Recognition of a HEPN domain-containing protein by a nanobody

A helical surface that mixes aromatic rings, aliphatic side chains and charges poses a double problem: a binder must cover the nonpolar groups while giving the polar ones substitutes for the water they lose. Here that surface belongs to a HEPN domain-containing protein, and the binder is a nanobody.

Target: MSPALQKLLEERKIMRIRRDPALVAKEVAAAKADLKDAKESLALKKSKWATIQGYYAMFHSARALLHEKGFREKSHHALLVAVRELYASEIERSLMQEFEHGMYLRQEADYGLKFSERGAQDVIETAEKMLERTKAVLKLK

Starting nanobody: QLQLVESGGGLVQAGGSMRLSCAASRNIEDYIVGWHRQAPGKQRELVAKIFILSTRYADSVKGRFTISRDNTKNTVYLQMNSLKVEDTAVYYCAAQEFFSTPKYWGQGTQVTVSS

In silico complex, binder last:
């Protein structure tokens, strides 16, 4: 177990749970639905909503991966770190950096009221990559 | 309860280099840490942020400034190269959590770039 993952467990920022394939499937379905909604919002020029929805598509993809390993997160930060540590050999570090950037873009859309069509497009593109990688890791079609 | 102390500022000639340090009173590994600057008569502006996995820079400093982190020393650095007179400002270190605004601020360190 990596030092970063051990620290998250010790600080109770993630918790072990019984692995449940139904929960994993539910998170993947949520990621697909949020990605679809994000694309629709962008097509309507609703860049704020597209950014937020695209981020949650990433979030649900990451959460599916975490639940597959029998963990539950207590924060978005803990989710990011845990998935990076648990899937270092299956998911590129650069894709995890894109996920983190999506968190930043979502924060700016909500708190800073700063968003753009380009930012929304970037978030949706990352969400697509994360969902495809998640389906590949979980061996789903 | 998190204290941040900046150091490393001073006078430097244009084209020169300088490294700022932000020492934290405890572990800041889980925080987003940013450098902000404020020139006389101007609003404070973001210069650079270091996240858990990535960094972000203001357009005016891209390619010249590098933010980095040493978690063993609870310290964040700002390496400033190819300094310009317009980089003259008080530089502040700030820490925040995700989905939050900066919560903890240092007192600042003066950087003066002379031609």
């Amino acid at each position: 177990m990596s030092p970063a993952l051990q620290k998250l467990l010790e600080e109770r920022k993630i918790m072990r749970i019984r692995r449940d394939p139904a929960l994993v499937a539910k998170e993947v379905a949520a990621a697909k639905a949020d990605l679809k909604d994000a694309k629709e919002s962008l097509a309507l020029k609703k860049s704020k909503w597209a950014t937020i929805q695209g981020y949650y598509a990433m979030f649900h993809s990451a959460r599916a991966l975490l639940h597959e390993k029998g963990f539950r997160e207590k924060s978005h930060h803990a989710l990011l770190v845990a998935v990076r540590e648990l899937y270092a050999s299956e998911i590129e570090r650069s894709l995890m950096q894109e996920f983190e950037h999506g968190m930043y873009l979502r924060q700016e859309a909500d708190y800073g009221l700063k968003f753009s069509e380009r930012g929304a497009q970037d978030v949706i593109e990352t969400a697509e990559k994360m969902l495809e990688r998640t389906k590949a890791v979980l061996k789903l079609k | 309860q998190l204290q941040l102390v900046e150091s490393g500022g001073g006078l430097v000639q244009a084209g020169g280099s300088m490294r700022l340090s932000c020492a934290a009173s405890r572990n800041i590994e889980d925080y987003i840490v940013g450098w902000h600057r404020q020139a006389p008569g101007k609003q404070r502006e973001l210069v650079a942020k270091i996240f858990i996995l990535s960094t972000r820079y203001a357009d005016s400093v891209k390619g010249r400034f590098t933010i980095s982190r040493d978690n063993t020393k609870n310290t964040v650095y700002l390496q400033m190269n190819s300094l310009k007179v317009e980089d003259t400002a008080v530089y502040y270190c700030a820490a925040q959590e995700f989905f939050s605004t900066p919560k903890y601020w240092g007192q600042g360190t003066q950087v003066t770039v002379s031609s």

All structures, and all effects on binding, are computed rather than measured. Numbering runs sequentially along each chain, without an antibody scheme, and residues are the nanobody's unless assigned to the target. Each variant is made from, and compared with, the best design so far, called the reference.

R56->K/F99->K is worth a look, because it is predicted to impair binding. In the reference, R56 of CDR2 rests on target Y104, while F99 of CDR3 lies among target Y55, H76, M103, R106, Q107 and Y111. The variant cannot be placed reliably. A lysine charge plausibly suits the ring's surroundings poorly, although either change could be responsible.

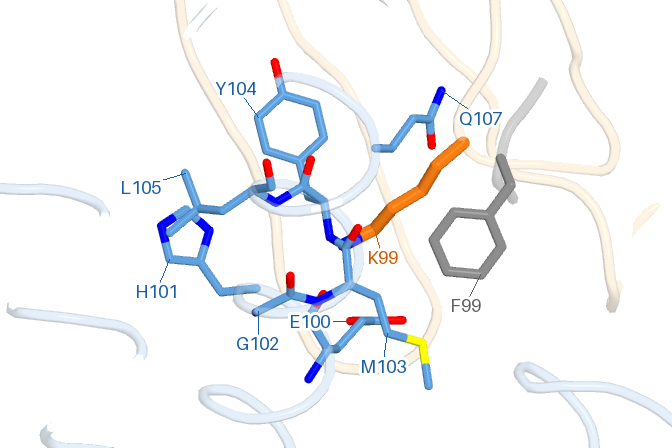
F99->K laid onto the reference pose near target M103, Y104 and Q107, with the old side chain gray, the new one orange and target residues blue. Each close-up shows one of several predicted models, with close polar atoms joined by dashes; the description keeps to bonds found in a majority of the models.

The predicted affinity conferred by L53->Q trails that of the reference. This CDR2 leucine lies against target L80, R84, M96, Q97 and E100. No dependable pose emerges with glutamine, whose amide is probably a poor partner for the nonpolar target L80 and M96.

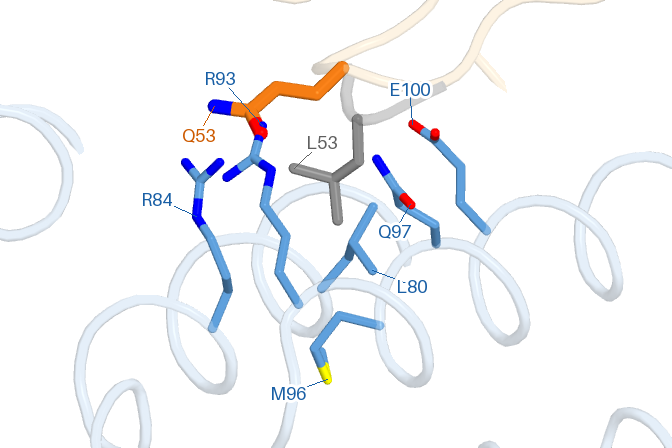
L53->Q laid onto the reference pose near target L80, R84 and M96.

In modelled binding, the F51->M/F98->W variant is greatly improved, and it becomes the reference. M51 in CDR2 keeps the phenylalanine's contacts with target E100 and Y104. W98 in CDR3 retains target E100 and M103 and also reaches target Y104, against which I32 and K49 now settle. Fuller enclosure of that tyrosine may explain the gain, though this pair alone cannot apportion the credit.

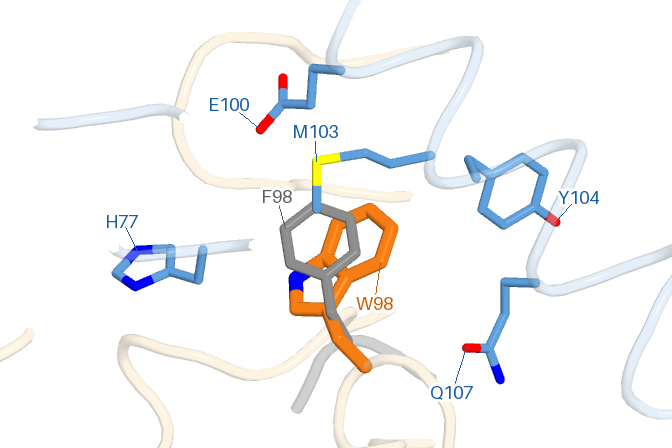
F98->W beside target E100, M103 and Y104.

I52->L is of interest because it leaves predicted binding about where it was. Both isomers touch target V81 from CDR2 and make a backbone hydrogen bond to target E100. Leucine loses contact with target H77, as does the D30 hydrogen bond, but W98 now touches that histidine, perhaps compensating. The reference keeps I52.

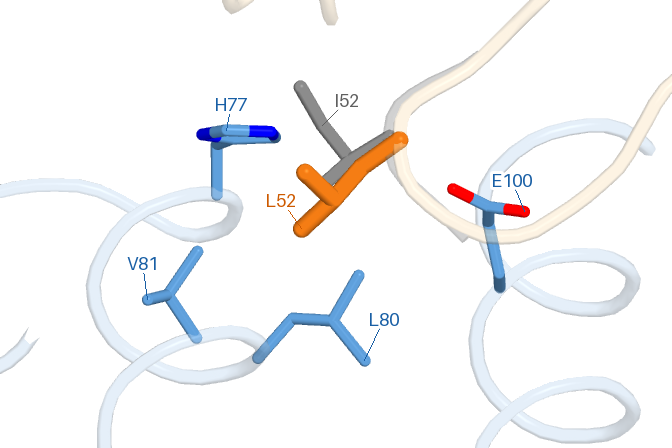
I52->L near target H77, V81 and E100.

The affinity computed for L53->D/F99->M falls far below that of the reference. The leucine that covers target L80 and M96 and the ring that meets target Y55 and Y111 are both gone, and no trustworthy pose remains. A carboxylate near target E100 is likely unfavorable, but its effect cannot be separated from that of the methionine.

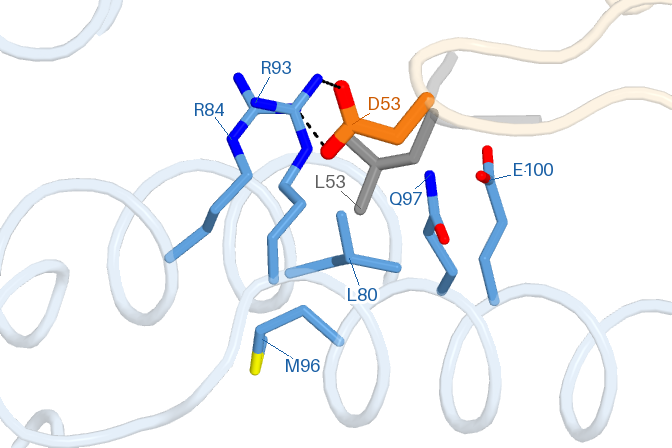
L53->D near target L80, M96 and E100.

Binding-wise, the F99->Y variant is predicted to be severely impaired. Tyrosine hydrogen-bonds to target H76 and still touches target R106 and Y111, but gives up target Y55, M103 and Q107, including the backbone bond to the last. The pocket apparently cannot accept an added hydroxyl without displacing the ring.

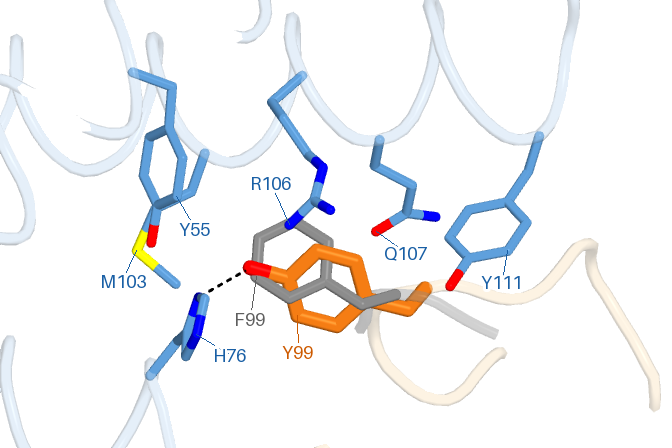
F99->Y among target Y55, H76, R106 and Y111.

Q96->G/W98->Y merits attention because it is expected to weaken binding. Q96 in CDR3 only grazes target Q107, and glycine makes no lasting contact. Y98 adds a hydrogen bond to target E100 but does not reach target Y104, which also loses I32, K49 and M51. Uncovering that ring may be the cost, though glycine could also loosen the loop.

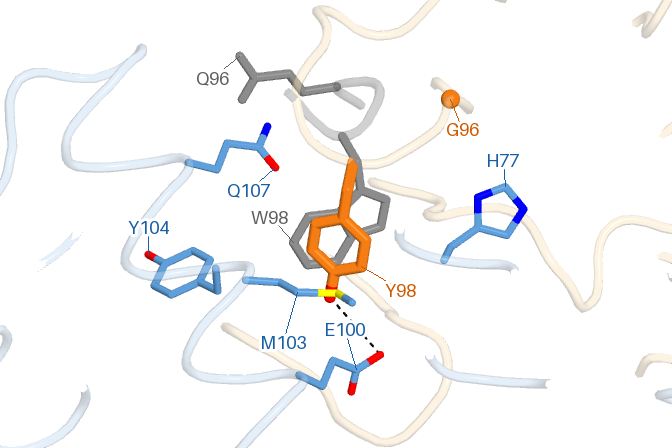
Q96->G/W98->Y near target E100, Y104 and Q107.

The predicted affinity conferred by W98->F lags far behind that of the reference. Phenylalanine keeps target E100 and M103, but neither it nor I32 touches target Y104. Since M51 stays in place, this reversal isolates the tryptophan's value, which probably lies in the reach of its larger ring system.

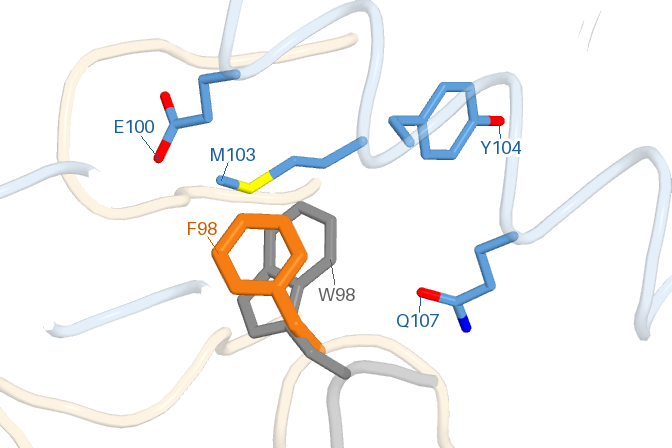
W98->F beside target E100, M103 and Y104.

In computed binding, the R56->H/F99->E variant is impaired. Position 56 trades target H101 for packing and a hydrogen bond with target Y104. E99 bonds to the backbone of target H76 but reproduces none of the phenylalanine's packing, a loss that the new polar contacts seemingly cannot repay.

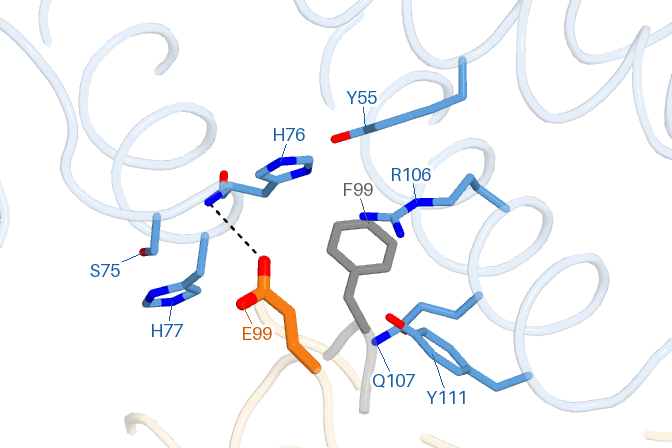
F99->E near target Y55, H76 and R106.

I52->Y/W98->L is worth examining, because it sharply reduces predicted binding. Y52 keeps target H77 and exchanges target V81 for target L80 and M103. L98 touches target H76 and M103 but abandons target E100 and Y104, and I32 and K49 leave that tyrosine too. This fits a need for tryptophan, although Y52 may share the blame.

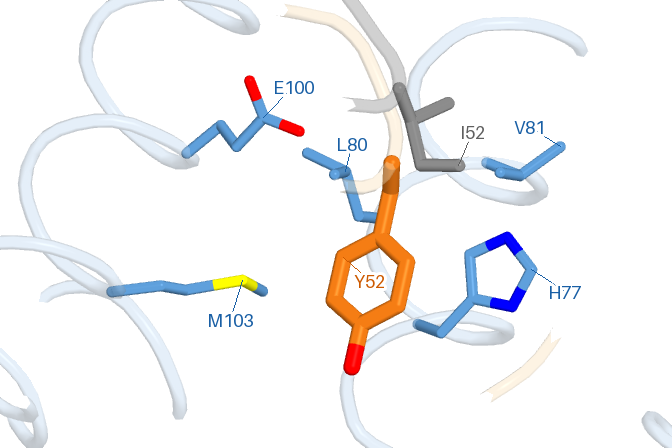
I52->Y near target H77, L80 and M103.

The modelled affinity conferred by I52->T exceeds that of the reference, and the change is carried forward. Threonine replaces packing against target H77 and V81 with a hydrogen bond to the histidine, while the backbone bond to target E100 persists. W98 also gains contact with target H77. A polar side chain may suit this spot better than a purely hydrocarbon one.

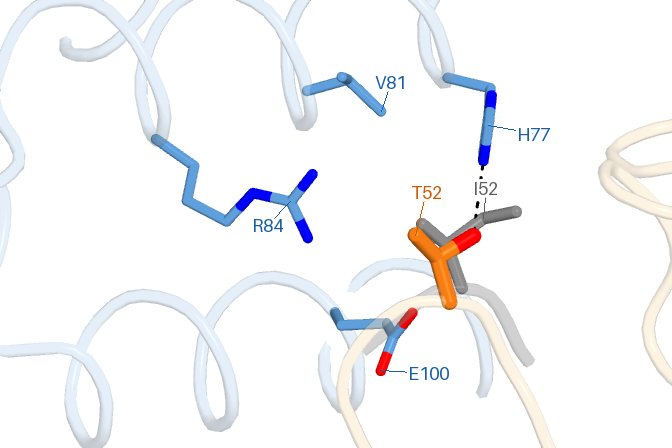
I52->T near target H77, V81 and E100.

Binding-wise, the T52->H/R56->G variant is predicted to be essentially unchanged. H52 leans on target H77 and V81 in place of threonine's side-chain hydrogen bond, and G56 forfeits the arginine's packing and hydrogen bond with target H101. Either these interactions are replaceable or the two changes offset each other. The reference stands.

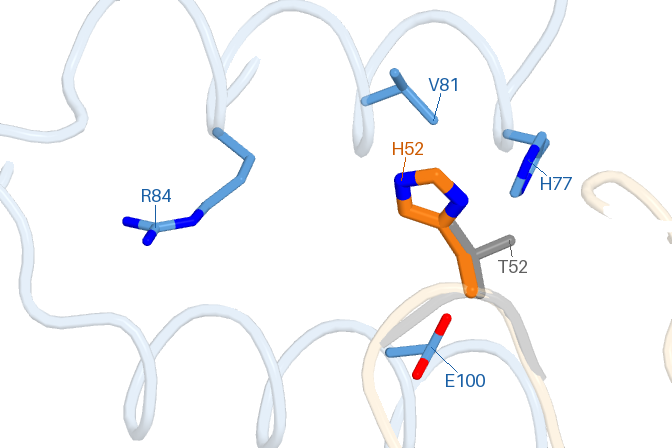
T52->H near target H77, V81 and E100.

E29->D/E97->K is worth a look, because it is predicted to improve binding, and both changes enter the reference. In CDR1, the shorter D29 preserves the salt bridge to target K7 and adds a backbone hydrogen bond to target H77, although D30 loses its bridge to target K13. Position 97 in CDR3 only brushes target Q107 with either charge. The new bond may help, but an effect of the charge reversal cannot be excluded.

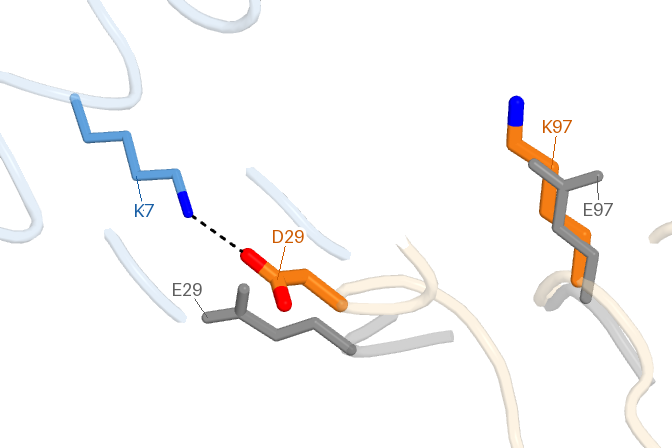
E29->D/E97->K with target K7.

The affinity expected from S100->I falls short of that of the reference. This CDR3 serine makes glancing contact with target Q107 and Y111, and isoleucine with only the latter. Such marginal contacts do not explain the loss.

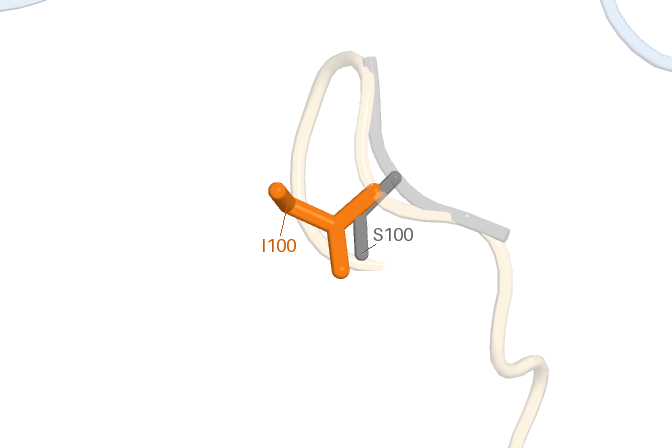
S100->I, with no target residue close enough to be drawn.

In predicted binding, the L53->H/F99->E variant is greatly impaired. Polar groups replace both the leucine against target L80 and M96 and the ring beside target Y55 and M103, and no reliable pose is found. Lost nonpolar packing is the likely cause, in unknown shares.

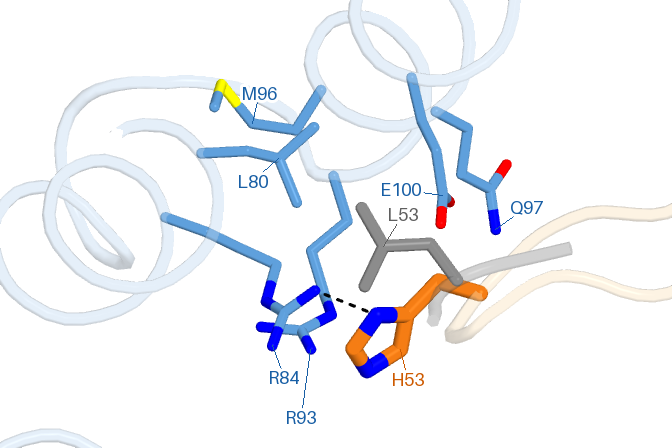
L53->H near target L80, M96 and Q97.

The best design overall carries E29->D/F51->M/I52->T/E97->K/F98->W. Its interface is modelled with confidence, and it is predicted to bind far better than the starting nanobody.

Final nanobody: QLQLVESGGGLVQAGGSMRLSCAASRNIDDYIVGWHRQAPGKQRELVAKIMTLSTRYADSVKGRFTISRDNTKNTVYLQMNSLKVEDTAVYYCAAQKWFSTPKYWGQGTQVTVSS

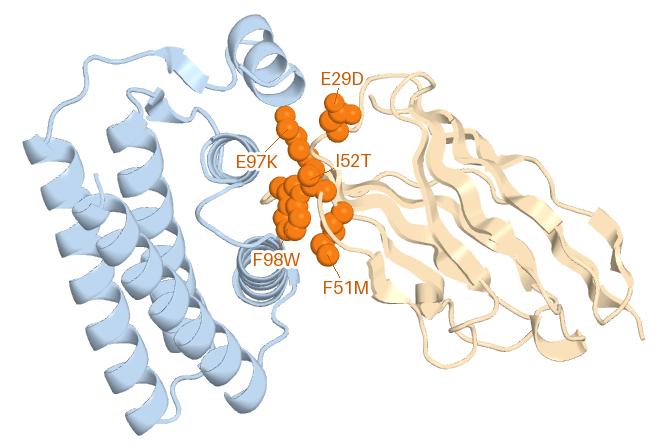
The final complex, with the target pale blue, the nanobody pale orange and the side chains that differ from the start as orange spheres.

For this target, the predictions favor an interface carried by three hydrophobic side chains: phenylalanine at 99 among target Y55, H76, M103 and Y111, tryptophan at 98 reaching target Y104, and leucine at 53 against target L80 and M96. Around them they favor polar contacts, with the backbone of positions 52 to 54 bonded to target E100, a polar residue such as threonine at 52 beside target H77, and an acid at 29 facing target K7. M51, D29 and K97 belong to favorable pairs but are untested alone, and position 56 appears more tolerant.

The predictions argue against a smaller side chain at 98, tyrosine at 99, glutamine at 53 and isoleucine at 100. Charges at 53 or 99 also look unfavorable, though that evidence comes only from paired changes. At the two aromatic positions, a new hydrogen bond is not expected to make up for lost packing.